Side-chain changes in a nanobody designed against a bacterial peptidyl-prolyl cis-trans isomerase

The starting design was a 123-residue nanobody (VHH) modelled against a peptidyl-prolyl cis-trans isomerase from a Gammaproteobacteria bacterium. All structures and all shifts in binding were computed, and none was confirmed by measurement. Residues are numbered sequentially along each chain, not by an antibody scheme.

Target sequence: MRRLYRFDYALRNETGDVVDASEGGAPLAFIEGDGRMIPGLERALAGREAGDSFSVVVLPEDAYGAHDPALLTRLPLDHLDVDRDTIEPGSVLQFGAGDATRVVKVIQRAGDDLVVDGNHPLAGLTLRFDVTVLEARDATADELEAADEYTRSIRE

Starting nanobody: QVQLQESGGGLVQAGGSLRLSCTASGRTSSIQEMGWFRQAPGKEREFVATVDVFLGITDYADSVKGRFTISRDNAKNTVYLQMNSLKPEDTAVYYCAAKVSTRGLLLGMETYWGQGTQVTVSS

The nanobody's CDR3 laid Leu105, Leu106 and Leu107 against a largely hydrophobic site formed by the target's Tyr9, Leu28, Met37, Ile38, Tyr64 and Phe129. In CDR2, Asp52 and Asp59 formed salt bridges with the target's Arg36 and Arg6, respectively, while framework phenylalanines rested on the target loop around Gly25. Each mutant was made from, and compared with, the best design so far, termed the template.

(1) L105R+G108L altered CDR3, where Leu105 had packed against the target's Arg36 and Tyr64, and Gly108 had offered only a backbone hydrogen bond to Asp20. The pair was predicted to help binding and became the template. Arg105 still lay against Arg36, while Leu108 kept the backbone bond and reached the target's Pro121 and Leu122. Covering this nonpolar patch plausibly contributed, although neither change was tested alone.

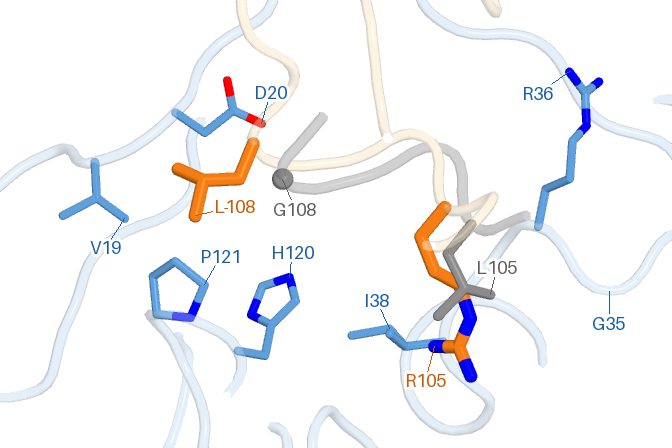
L105R+G108L near the target's Asp20, Arg36 and Pro121, with old side chains in gray, new ones in orange and target residues in blue. Here and below, any dashes link polar atoms that lie close in one sampled model; the text follows the consensus of the predictions, so the two can differ.

(2) D52G+L107Y removed the salt bridge to the target's Arg36 and replaced the leucine lying against Tyr9, Met37, Ile38 and Phe129. The changes hurt predicted binding severely and were discarded. The mutant could not be placed reliably on the target, leaving no contacts to interpret. Loss of the charge pair, or a larger and more polar group in the hydrophobic site, could have been responsible.

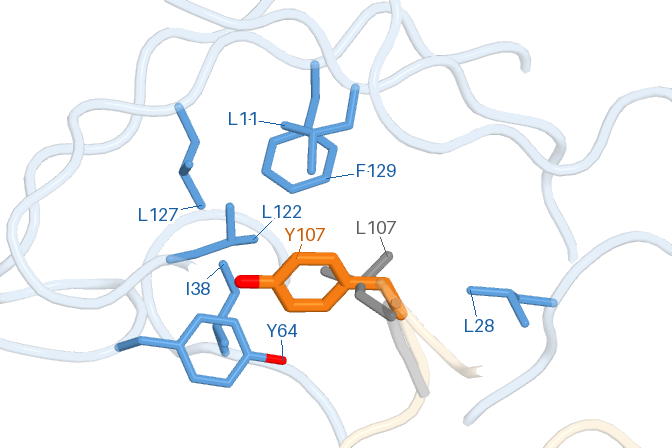
L107Y with the target's Leu28, Ile38, Tyr64 and Phe129.

(3) E33I replaced a CDR1 glutamate that only grazed the target's Ala26. Predicted affinity rose, and the change was carried forward. Ile33 made only faint contact with the target's Leu28, and the binder's Phe47 gained packing on Pro27. These contacts explained little, but removing an unpaired charge beside a nonpolar surface may have been favorable.

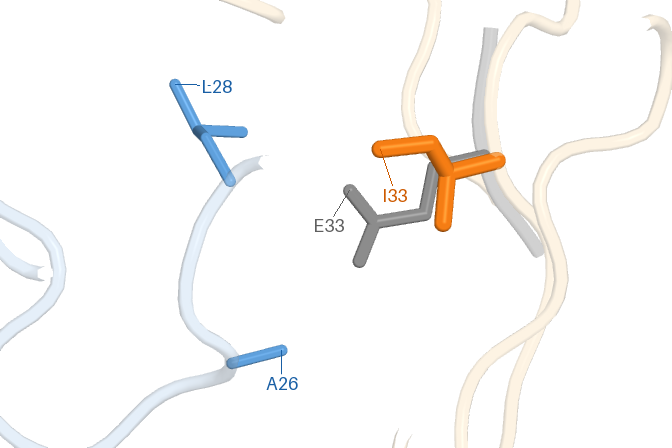
E33I beside the target's Ala26 and Leu28.

(4) I57F+M109I changed a CDR2 isoleucine packed on the target's Leu4, Ala29 and Ile31, and a CDR3 methionine that brushed Leu28. There was reason to expect much weaker binding, so the template was retained. Phe57 lay instead against the target's Arg6 and Glu135, Ile109 met Pro121, and the binder's Arg105 and Leu108 lost packing on Arg36 and Asp20, respectively. The ring may have fitted the aliphatic patch poorly, or the branched residue may have disturbed CDR3.

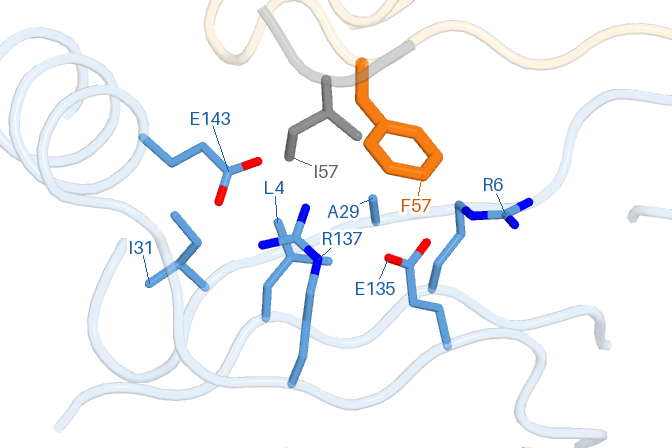
I57F among the target's Leu4, Arg6, Ala29, Ile31 and Glu135.

(5) D52N+G104N neutralized the aspartate paired with the target's Arg36 and added a side chain to a glycine lying loosely by Gly35, Arg36 and Tyr150. Recognition of the target was predicted to deteriorate, and the pair was dropped. Asn104 packed on the target's Tyr150 and Ile154, but Asn52 scarcely reached Arg36, and the binder's Leu55 lost its packing there. Since asparagine resembles aspartate in shape, the missing charge was a likely, though unisolated, cause.

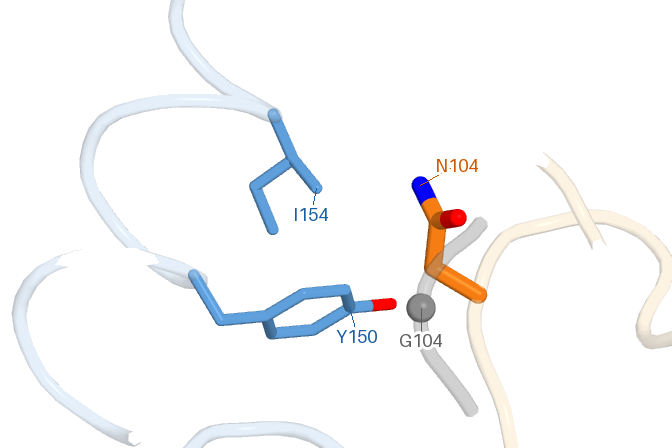
G104N beside the target's Tyr150 and Ile154.

(6) F54I+R103D replaced a CDR2 ring resting on the target's helical Tyr150 and a CDR3 arginine in marginal contact with His120. Relative to the template, modelled binding improved, and both changes were adopted. Ile54 packed on Arg36 as well as Tyr150, and Asp103 hydrogen-bonded to His120. The binder's Leu55 also reached Phe30, while Arg105 gained Ile38 and a hydrogen bond to the Ala63 backbone. The smaller side chains may have let both loops settle more snugly.

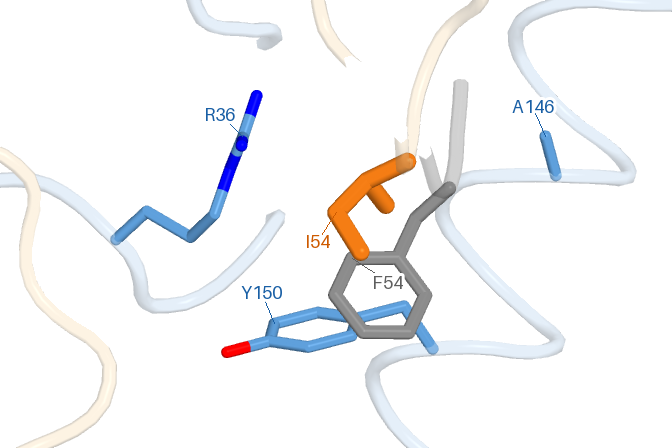
F54I with the target's Arg36, Ala146 and Tyr150.

(7) R105Y+L106Y replaced the arginine, which touched the target's Arg36, Ile38, Tyr64 and Ala63, and the leucine packed on Leu28, Arg36 and Met37. On evaluation, the pair hurt computed binding and was set aside. Both tyrosines packed broadly, and Tyr106 hydrogen-bonded to the target's Asp34, but the Ala63 bond and the Asp52 salt bridge disappeared. The added bulk appeared to unsettle CDR2 around Arg36.

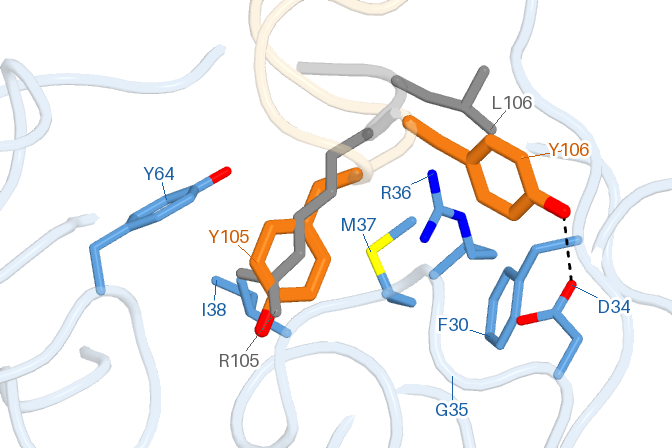
R105Y+L106Y with the target's Asp34, Arg36, Met37 and Tyr64.

(8) I33Y+T50S changed binder residues in light contact with the target's Leu28 and Ala26, respectively. The changes were roughly neutral for predicted binding and were not kept. Tyr33 packed on Leu28 and hydrogen-bonded to the Ala29 backbone, while Ser50 remained peripheral. The binder's Leu55 lost contact with Phe30, perhaps offsetting the gain.

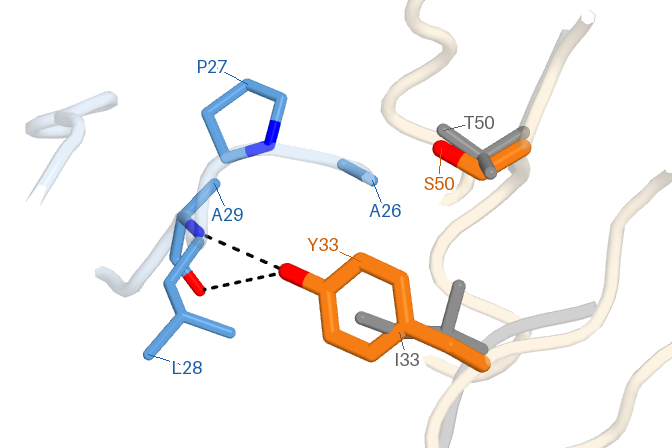
I33Y+T50S along the target's Ala26, Pro27, Leu28 and Ala29.

(9) G104K replaced a glycine whose backbone hydrogen-bonded to the target's Tyr150. Predicted affinity stayed about where it was, as did the template. Lys104 packed on the target's Ile154 but lacked that bond. The position evidently had room for a long side chain, with one contact apparently traded for another.

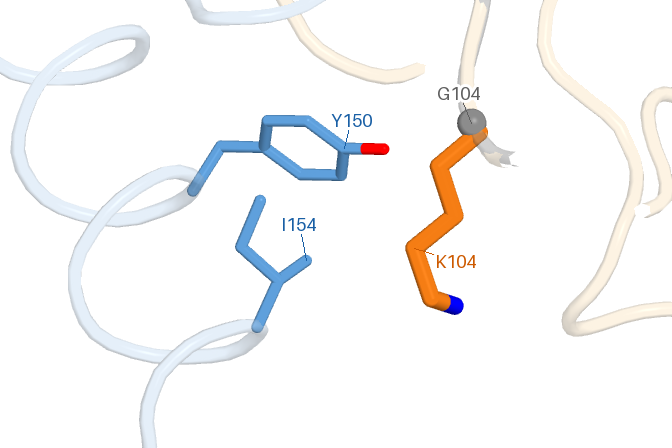
G104K beside the target's Tyr150 and Ile154.

(10) I57L+L108F changed the binder residues packed on the target's Leu4 and Ala29 and on Asp20, Pro121 and Leu122, respectively. Binding was expected to be neither appreciably stronger nor weaker, and the mutant was not adopted. Leu57 made only glancing contacts. Phe108 kept the backbone bond to Asp20 and extended to His120, which lost its hydrogen bond with the binder's Asp103. Both positions seemed to tolerate another hydrophobic residue.

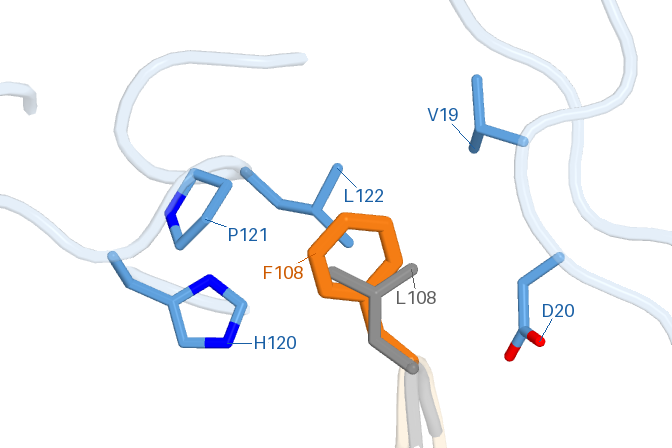
L108F with the target's Asp20, His120, Pro121 and Leu122.

(11) D59V removed a CDR2 aspartate that lay on the target's Pro27 and formed a salt bridge with Arg6. Recognition was predicted to continue essentially unaltered, and the template stood. Val59 packed on the same residues, and the binder's Phe37 and Phe47 gained contacts with the neighboring target loop, although Gln32, Ile54 and Leu55 lost some elsewhere. This salt bridge therefore appeared dispensable.

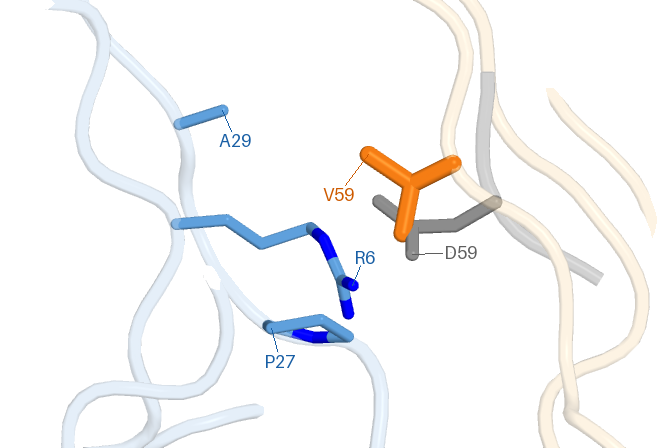
D59V with the target's Arg6, Pro27 and Ala29.

(12) D52S+L108E replaced the aspartate paired with the target's Arg36 and the leucine covering Pro121 and Leu122. Modelled binding deteriorated sharply, and the changes were rejected. The nanobody shifted on the target, and neither new residue held a stable contact. Serine could not supply the charge pair, and glutamate would have brought negative charge to a nonpolar patch beside the target's Asp20. Either could have dislodged the binder.

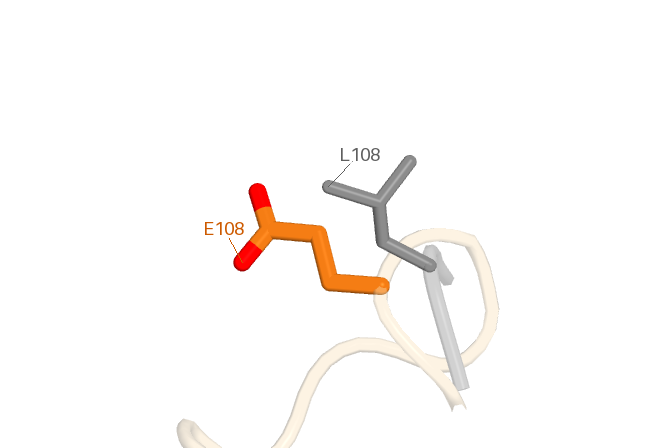
L108E with the template superimposed on the mutant, and no target residue near enough to be drawn.

(13) L106Y+M109Y altered the leucine lying on the target's Leu28, Arg36 and Met37, and the methionine at the edge of Leu28. The pair was computed to hurt binding greatly and was not carried forward. Tyr106 kept the backbone pairing with Arg36 and added hydrogen bonds, and both rings packed on Leu28. However, the binder's Leu55 lost Phe30 and Arg36, and Asp59 lost packing on Arg6. As in mutant 7, bulk in CDR3 seemed to come at the expense of CDR2.

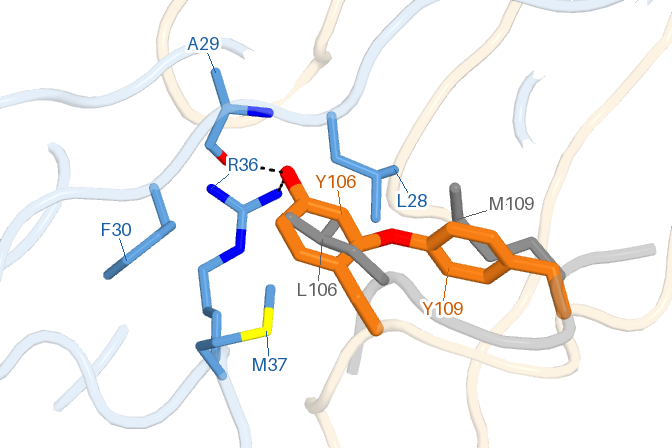
L106Y+M109Y with the target's Leu28, Ala29, Arg36 and Met37.

(14) L108F, made alone, replaced the leucine on the target's Asp20, Pro121 and Leu122. The change was about neutral for predicted binding, and leucine was retained. Phe108 added packing on the target's Val19 and His120, but the bond between the binder's Asp103 and His120 was again lost. The ring probably competed with Asp103 for the histidine.

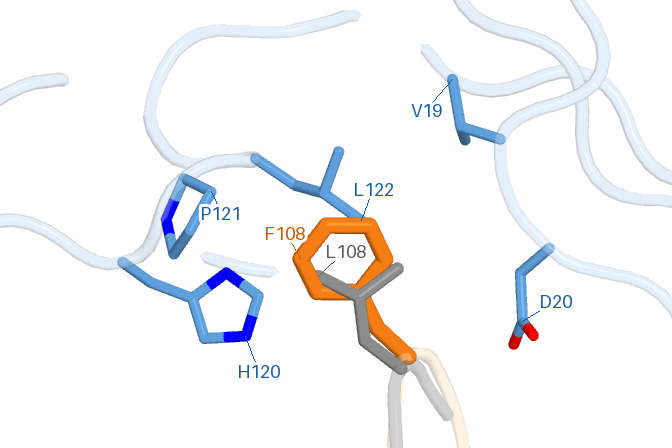
L108F with the target's Val19, His120, Pro121 and Leu122.

(15) L55K+G104Y replaced the CDR2 leucine packed on the target's Phe30, Ile31, Arg36 and Ala147, and the glycine bonded to Tyr150. Predicted affinity fell, and the template was kept. Lys55 formed a salt bridge with the target's Asp34, but left Phe30 and Ile31 and brought its positive charge close to Arg36. Tyr104 packed on Tyr150 and Ile154, while the binder's Leu106 lost Met37. Repulsion and lost hydrophobic contact at position 55 offered a plausible explanation, although the tyrosine may have contributed.

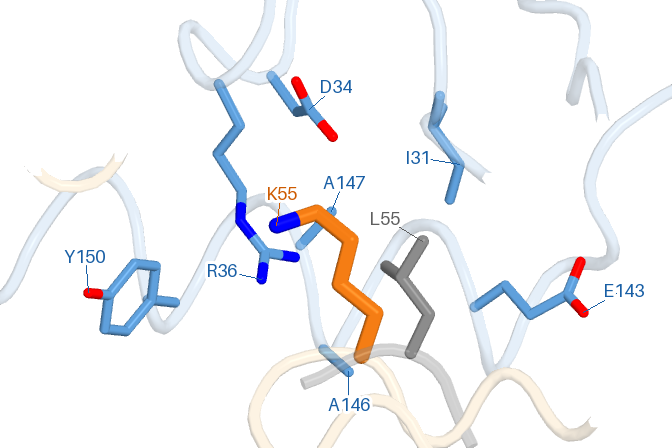
L55K with the target's Ile31, Asp34, Arg36 and Ala147.

The best design overall was mutant 6, carrying E33I+F54I+R103D+L105R+G108L. It was confidently placed on the target and predicted to bind far better than the starting nanobody.

Final nanobody: QVQLQESGGGLVQAGGSLRLSCTASGRTSSIQIMGWFRQAPGKEREFVATVDVILGITDYADSVKGRFTISRDNAKNTVYLQMNSLKPEDTAVYYCAAKVSTDGRLLLMETYWGQGTQVTVSS

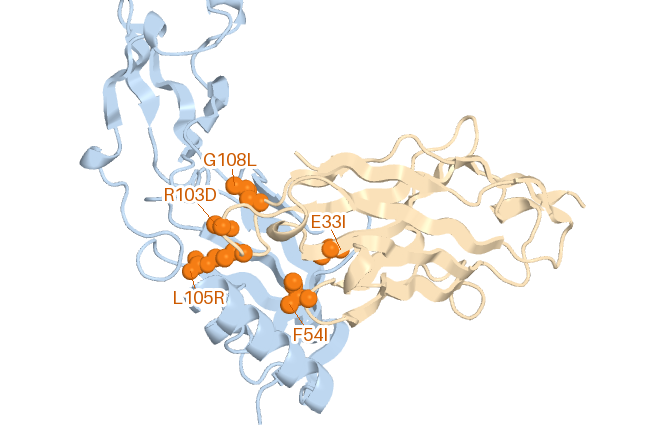
The final complex, with the target in pale blue, the binder in pale orange and side chains that differ from the start as orange spheres.

The predictions favored an interface organized around the target's Arg36, with the binder's Asp52 supplying a countercharge, Ile54 and Leu55 packing alongside, and Leu106 pairing with its backbone. They favored leucines at binder positions 106 and 107 in the hydrophobic site, leucine or phenylalanine at 108 over Pro121 and Leu122, and an aliphatic residue at 57. Isoleucine was preferred to glutamate at 33, and the best design also used Asp103 and Arg105 for hydrogen bonds to the target's His120 and Ala63. Position 59 tolerated valine and 104 tolerated lysine, without gain. On the evidence of paired changes, the predictions argued against removing Asp52, placing tyrosine at 106 or 107, phenylalanine at 57, lysine at 55 or glutamate at 108, and replacing Met109 with isoleucine or tyrosine. Added CDR3 contacts brought no predicted benefit when they cost CDR2 its hold around Arg36.